Biochemist: What is the starting design, and how does it sit on its target?

Structural biologist: It is an antibody Fv against a ferrous iron transporter FeoA-like domain-containing protein from Planctomycetales.

Target: MVTQSRHFADLPPANPVLLTDVSAGVMARVTEIAGHCEDALRLKALGVCSGRTVQVAAAGDPLIVRVAGARVGVSARLAQQVSVVPQLAPPAAAR

Starting design: VH: QVQLKQSGPGLVQPSQSLSITCTVSGFSLTGSAVHWVRQSPGKGLEWLGVIWDDGSATYNTPFTSRLSINKDNSKSQVFFKMNSLQSNDTAIYYCARTTADIGLEFDYWGQGTLVTVSA VL: DILLTQSPVILSVSPGERVSFSCRASQSVYGYLHWYQQRTNGSPRLLIKYATELVDGIPSRFSGSGSGTDFTLSINSVESEDIADYYCQQTLFIIKTFGAGTKLELK

Structure prediction before any mutation:
Amino acid sequence: MVTQSRHFADLPPANPVLLTDVSAGVMARVTEIAGHCEDALRLKALGVCSGRTVQVAAAGDPLIVRVAGARVGVSARLAQQVSVVPQLAPPAAAR
Amino acid sequence: QVQLKQSGPGLVQPSQSLSITCTVSGFSLTGSAVHWVRQSPGKGLEWLGVIWDDGSATYNTPFTSRLSINKDNSKSQVFFKMNSLQSNDTAIYYCARTTADIGLEFDYWGQGTLVTVSA
Amino acid sequence: DILLTQSPVILSVSPGERVSFSCRASQSVYGYLHWYQQRTNGSPRLLIKYATELVDGIPSRFSGSGSGTDFTLSINSVESEDIADYYCQQTLFIIKTFGAGTKLELK
Repeated sequence: MVTQSRHFADLPPANPVLLTDVSAGVMARVTEIAGHCEDALRLKALGVCSGRTVQVAAAGDPLIVRVAGARVGVSARLAQQVSVVPQLAPPAAAR
Repeated sequence: QVQLKQSGPGLVQPSQSLSITCTVSGFSLTGSAVHWVRQSPGKGLEWLGVIWDDGSATYNTPFTSRLSINKDNSKSQVFFKMNSLQSNDTAIYYCARTTADIGLEFDYWGQGTLVTVSA
Repeated sequence: DILLTQSPVILSVSPGERVSFSCRASQSVYGYLHWYQQRTNGSPRLLIKYATELVDGIPSRFSGSGSGTDFTLSINSVESEDIADYYCQQTLFIIKTFGAGTKLELK
């Protein structure tokens, strides 16, 4: 598990949610990746790691996310390891 | 101008199937999702499912075994079918769209189809 | 599923009064909350999107505020055509949920 801050200076994340539960169109910041280091390495290779902003492009299995300018498929099993904090509202730029 | 016009039967016998067609105009089904919502005295507004711009569908958990949503993009039609209706399925059924594949607000709604399941 | 609790169930007002409708979510939905009006025999009509954005064509007497779990729809001076049911909806999660509604009626 990787954080952006030291333990004593961290602000607690506000009610993180599973990436797999989030509607298409939502922008969110990855806060935690649970499970084995192999899964974490697989997700990191796809660009999904703590502190990264992702956008759900398509819900389902695989979940399609936009991350670092690319659209990538994440299996539902792997996506269930990923906790995120949604941004307050989606940006209008995609419209 | 965006419109969603609904068809379908008003009276359905128990255990029969419900079919509603939502015909859209003023936008393309290849660029928008269409959601289905019903409204009943017992459960209020209840989200049933969605057909996505790519033709795949997602259903609310209680309906996965008996609900099917399909579409024909060239005819601008969305087809809602629900099997095994019972009296508690009596409701007004709506189709509604979101703007583009990432819009989340339901900005235009059909006129609704009252479905009564006889006792 | 996210429970949206609307209060009160009924608001009884006179024309010209300011009214507020409450919607509280069982967990944070951030800004992914929308408000709808439904007149008798009508379909829902979108009023406010993303908690605070007034929809084009909706009178400016309507406004929305809040984020997270606590949301408010306000009408700053009620008119007779505002008599309707009002619903909140969250769309953060794939399974969409609606509140049970608040009825606005005329005294």

All structures and binding outcomes here are computed, not measured. Numbering is sequential along each chain, and residues without a VH or VL label are the target's.

VL dominates the starting interface. Its CDR-L3 hydrogen-bonds to D21 and S23, largely through backbone atoms, while the tyrosines VL Y30, VL Y32 and VL Y50 lie against the stretch from V85 to P90.

Biochemist: What does the first trial, VL L92I + I94G in CDR-L3, do?

Structural biologist: It is predicted to weaken binding. VL L92 packs against V26 and P86 and hydrogen-bonds to S23; VL I94 touches D21, V22 and A59. The variant has no reliable pose, but branching near the backbone and a flexible glycine could each unsettle this loop.

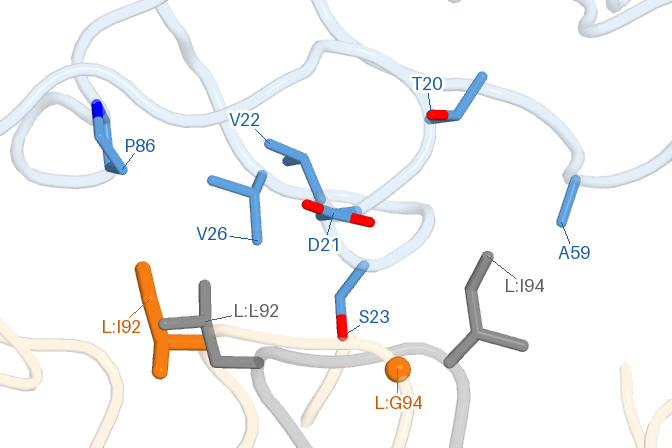
VL L92I + I94G near target D21, S23 and V26, with old side chains gray, new ones orange and target residues blue. In every panel, a dashed line is a polar contact in that particular model; a bond that most other predictions lack is treated as absent in the text.

Biochemist: And VL G31Y + L92M, in CDR-L1 and CDR-L3?

Structural biologist: The modelled interaction gets much weaker, with no dependable placement. VL G31 makes a backbone hydrogen bond with L88, an approach that tyrosine might crowd. Methionine may also fit V26 and P86 less well than leucine.

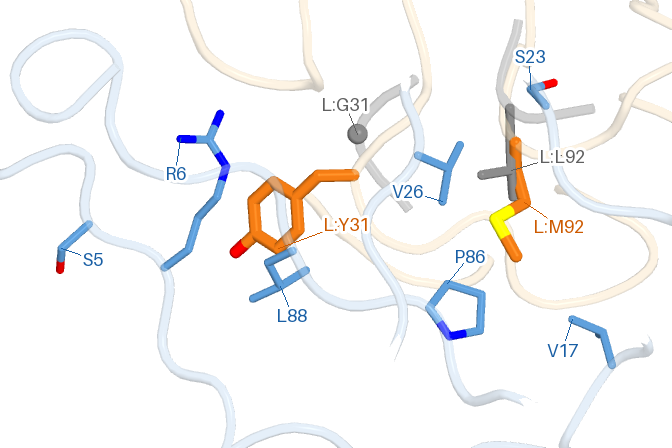
VL G31Y + L92M with target S23, V26, P86 and L88.

Biochemist: What about VL Y32F + F93M, in the same loops?

Structural biologist: Predicted binding weakens sharply, and the pose is uncertain. VL Y32 hydrogen-bonds to the Q87 backbone, and phenylalanine lacks its hydroxyl. Methionine replaces the ring resting on V17 and D21. Their separate effects are unknown.

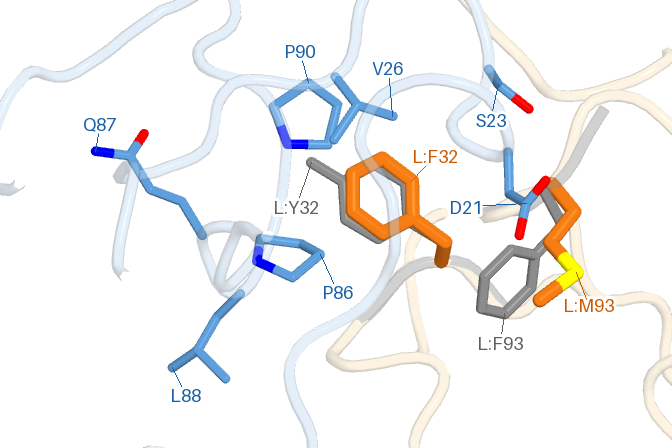
VL Y32F + F93M, overlaid on the earlier pose, with target D21, V26 and Q87.

Biochemist: How does VL S28D + Y50G, in CDR-L1 and CDR-L2, fare?

Structural biologist: It is predicted to weaken binding greatly, leaving no trustworthy pose. VL S28 only grazes N15, whereas VL Y50 covers A89 and P90. Aromatic rings pack well against proline, so losing this one is a plausible cause.

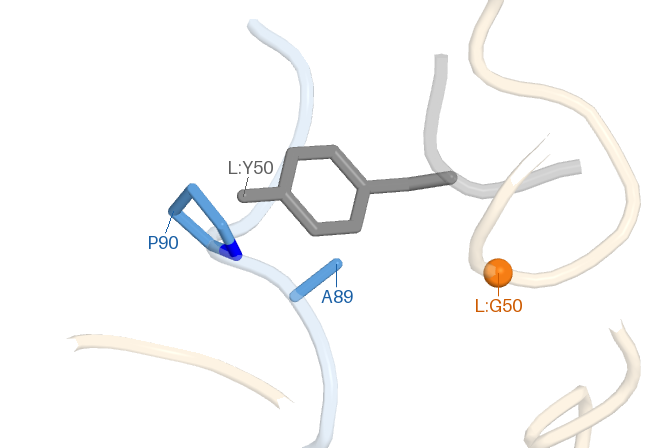
VL Y50G with target A89 and P90.

Biochemist: Suppose VH T99E, in CDR-H3, comes with VL Y32W + Y50V?

Structural biologist: The modelled interaction becomes far weaker and its geometry unclear. VH T99 has no lasting target contact. Both VL tyrosines touch A89 and P90, so enlarging one and shrinking the other may spoil that fit.

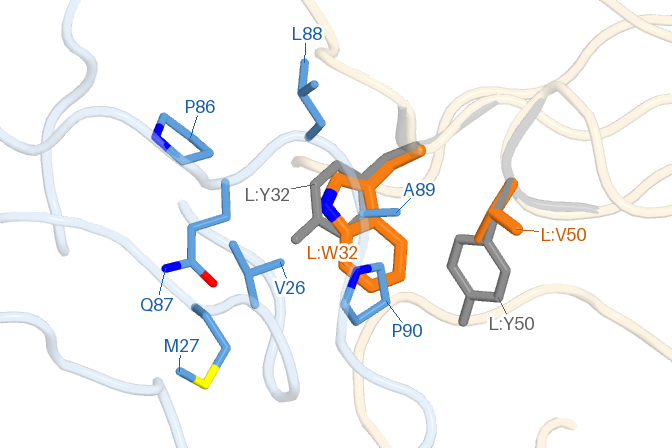
VL Y32W + Y50V, overlaid on the earlier pose, with target V26, A89 and P90.

Biochemist: What happens with VH I102M, in CDR-H3, plus VL Y32I?

Structural biologist: This is predicted to strengthen binding, and becomes the current lead. VL I32 gives up the tyrosine's packing and hydrogen bond, only brushing P86 to L88, while VH position 102 stays in light contact. The pose shifts: VH L104 gains V26, and VL Y30 loses L88. That repositioning may be the benefit, and the Q87 hydrogen bond appears dispensable.

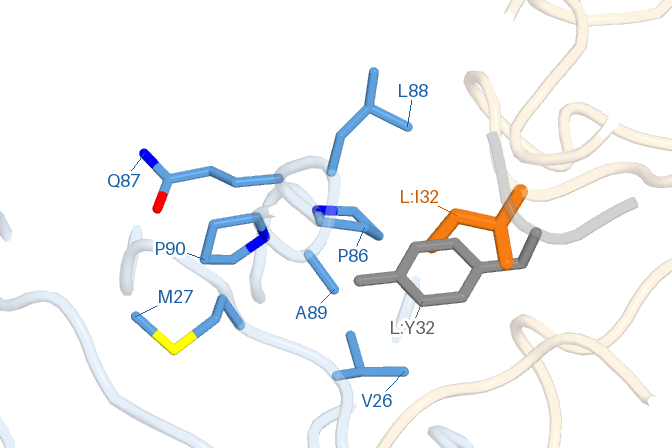
VL Y32I with target V26, P86, Q87 and L88.

Biochemist: On that lead, what does VH L104I + VL Y30G do, in CDR-H3 and CDR-L1?

Structural biologist: Binding is predicted to weaken greatly, with no settled pose. VH L104 sits on G25 and V26, and VL Y30 on V85 and P86. Reshaping one side chain and removing the other probably disturbs both patches.

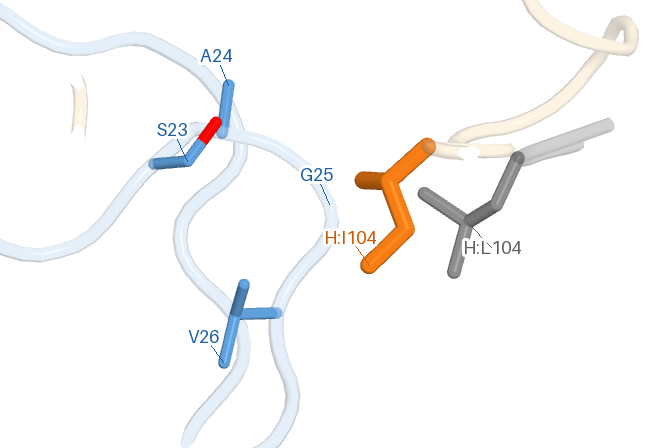
VH L104I with target G25 and V26.

Biochemist: And VH D101I + VL I94K, in CDR-H3 and CDR-L3?

Structural biologist: The modelled interaction gets stronger, making this the current lead. VH D101 has no stable contact, but isoleucine packs against R95, as VH M102 now does too. VL K94 loses A59, keeps its D21 contacts, and adds hydrogen bonds to the T20 backbone and, through its own backbone, to S23. Lysine plausibly suits this polar, acidic spot, though either edit could carry the gain.

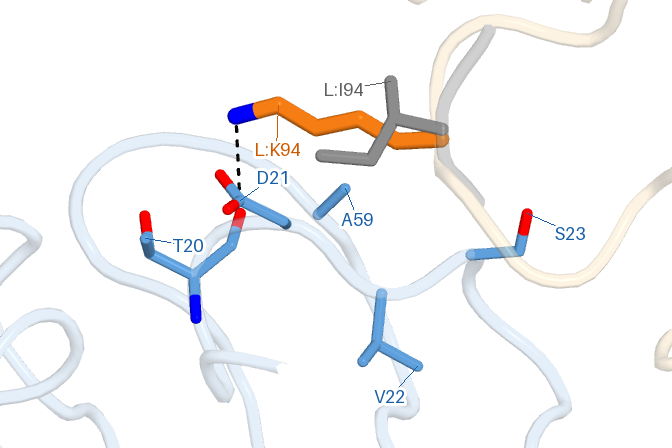
VL I94K with target T20, D21, S23 and A59.

Biochemist: What follows from VH I101T + M102G with VL K96Q, in the same loops?

Structural biologist: Predicted binding becomes much weaker. Both VH positions lose R95, and glycine keeps only glancing contact with G25 and P91 from methionine's broad footprint. VL Q96 lacks the lysine's hydrogen bond to S23, and the pose moves. These losses probably add up.

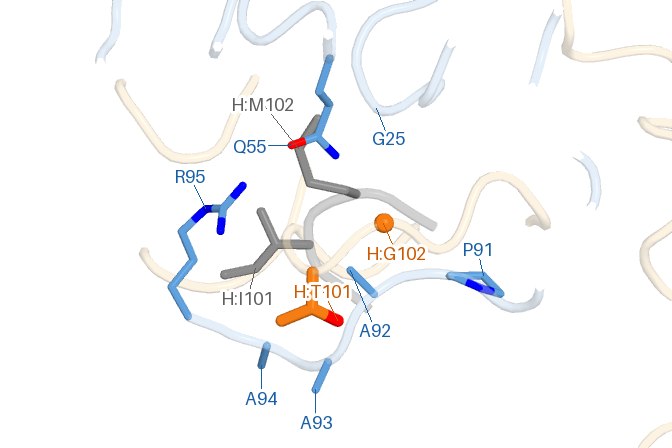
VH I101T + M102G with target G25, P91 and R95.

Biochemist: How about VH A33F, in CDR-H1, with VL E53Q, in CDR-L2?

Structural biologist: The pair is predicted to weaken binding substantially. VL position 53 makes no steady contact either way. VH F33 newly reaches A24, but the pose shifts. Despite fresh contacts with A59, Q55 and G25, VH I101 loses R95, and VH M102 loses G25 and A57. The added bulk may displace CDR-H3.

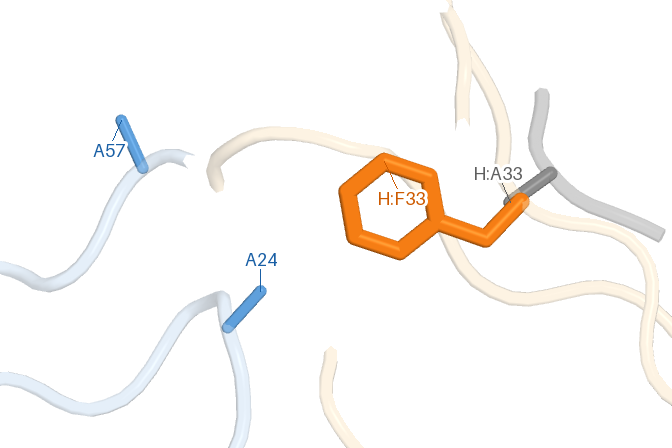
VH A33F with target A24 and A57.

Biochemist: What does VL Y30R + T91L do, in CDR-L1 and CDR-L3?

Structural biologist: The modelled interaction gets far weaker, and no pose is convincing. Arginine puts a charge where tyrosine meets the nonpolar V85 and P86. Leucine adds bulk where the VL T91 backbone hydrogen-bonds to S23. Either could be responsible.

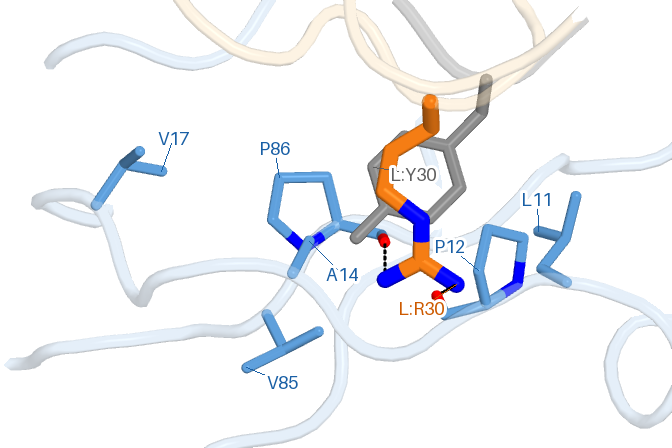
VL Y30R with target V85 and P86.

Biochemist: And VH L104R + VL F93S?

Structural biologist: Binding is predicted to weaken sharply, without a credible pose. The edits replace hydrophobic side chains lying against V26 and V17 with polar ones, which probably suit those valines poorly.

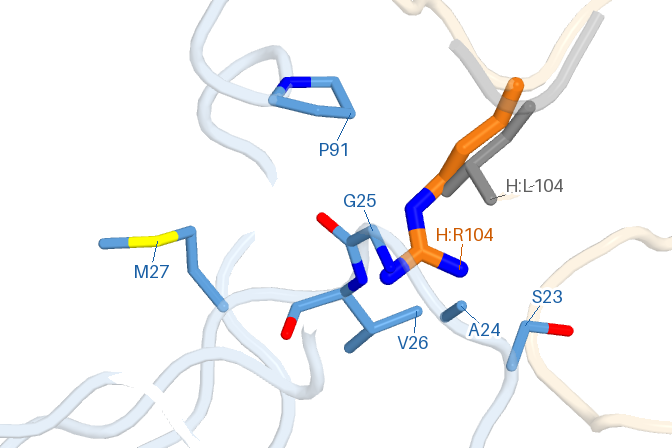
VH L104R, overlaid on the earlier pose, with target G25 and V26.

Biochemist: What about VH D53Y, in CDR-H2, together with VH I101F?

Structural biologist: That is predicted to weaken binding. VH D53 forms a salt bridge with R95 in the current lead, whereas tyrosine only skims A57 and R71. VH F101 loses R95 too. VH M102 trades A57 for Q55, and VL T91 and VL L92 each lose a hydrogen bond to S23. Releasing R95 may loosen the wider interface.

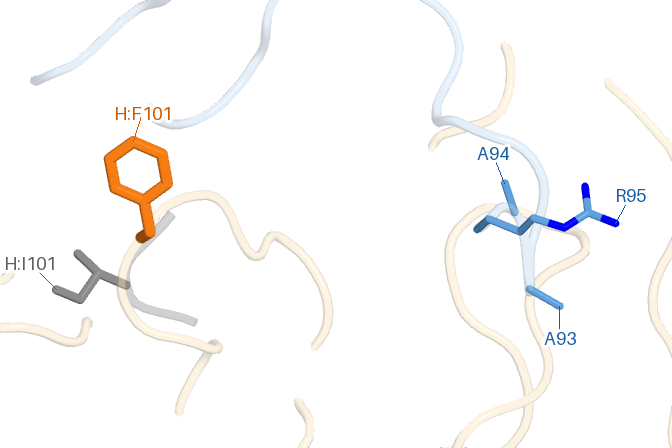
VH I101F with target A94 and R95.

Biochemist: How does VH W52Y + T58N + M102F, spanning CDR-H2 and CDR-H3, compare?

Structural biologist: The modelled interaction gets stronger, so it becomes the current lead. VH Y52 keeps A24 but releases R95, and VH N58 makes a faint new contact with A59. VH F102 keeps G25, A57 and R95, exchanging A24 and P91 for Q55. A flat ring may suit the surface over a glycine and an alanine, but no edit is isolated.

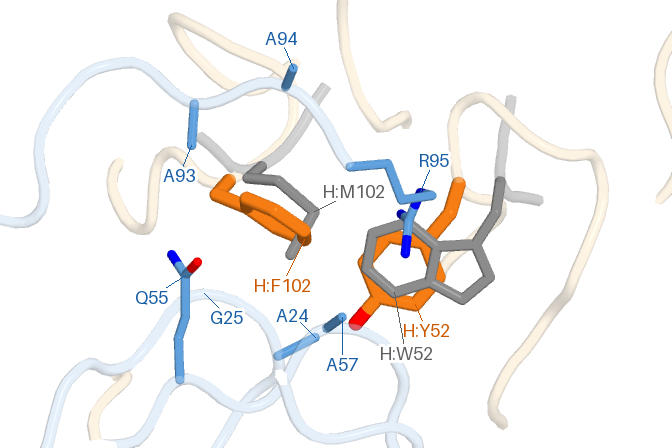
VH W52Y + M102F with target A24, G25, Q55, A57 and R95.

Biochemist: And VH L104F + VL T91N?

Structural biologist: Predicted binding gets much weaker. Phenylalanine packs against S23, G25 and V26, where leucine now makes only light contact, and VL N91 keeps the backbone hydrogen bond to S23. The contacts do not explain the loss.

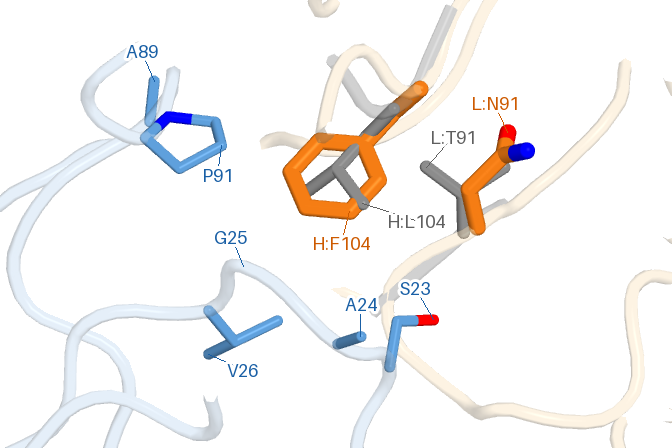
VH L104F + VL T91N with target S23, G25 and V26.

Biochemist: Which design comes out best overall?

Structural biologist: The one carrying VH W52Y + T58N + D101I + I102F and VL Y32I + I94K. It is predicted to bind far more strongly than the start, with a confidently modelled interface.

Final design: VH: QVQLKQSGPGLVQPSQSLSITCTVSGFSLTGSAVHWVRQSPGKGLEWLGVIYDDGSANYNTPFTSRLSINKDNSKSQVFFKMNSLQSNDTAIYYCARTTAIFGLEFDYWGQGTLVTVSA VL: DILLTQSPVILSVSPGERVSFSCRASQSVYGILHWYQQRTNGSPRLLIKYATELVDGIPSRFSGSGSGTDFTLSINSVESEDIADYYCQQTLFKIKTFGAGTKLELK

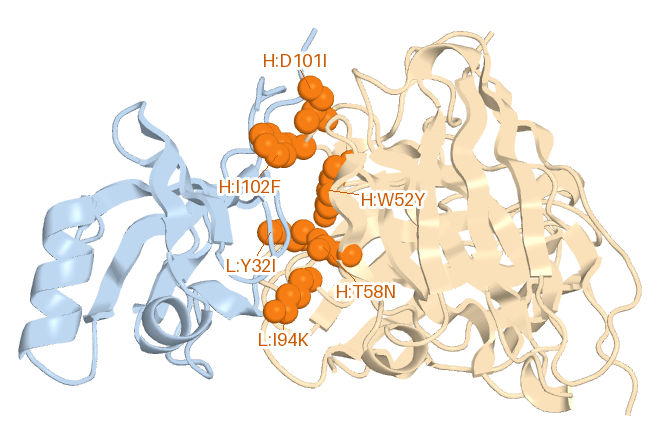
The final complex, target pale blue and binder pale orange, with side chains that differ from the start as orange spheres.

Biochemist: So what does this target want from a binder?

Structural biologist: The predictions favor a CDR-L3 that hydrogen-bonds along T20, D21 and S23, with lysines at VL 94 and 96. They favor nonpolar cover nearby: VL L92 on V26 and P86, VL F93 on V17, VL Y30 on V85 and P86, VL I32 on L88 and VL Y50 on P90. From VH, they favor aromatic rings, VH Y52 on A24 and VH F102 across G25, Q55 and A57, with the acidic VH D53 and VH D54 pairing with R95.

They disfavor stripping those hydrophobic contacts or making them polar, adding bulk at VH 33 or VL 31, and replacing VH L104, VL T91 or VL L92. Every trial combines edits, so each single-position preference remains an inference.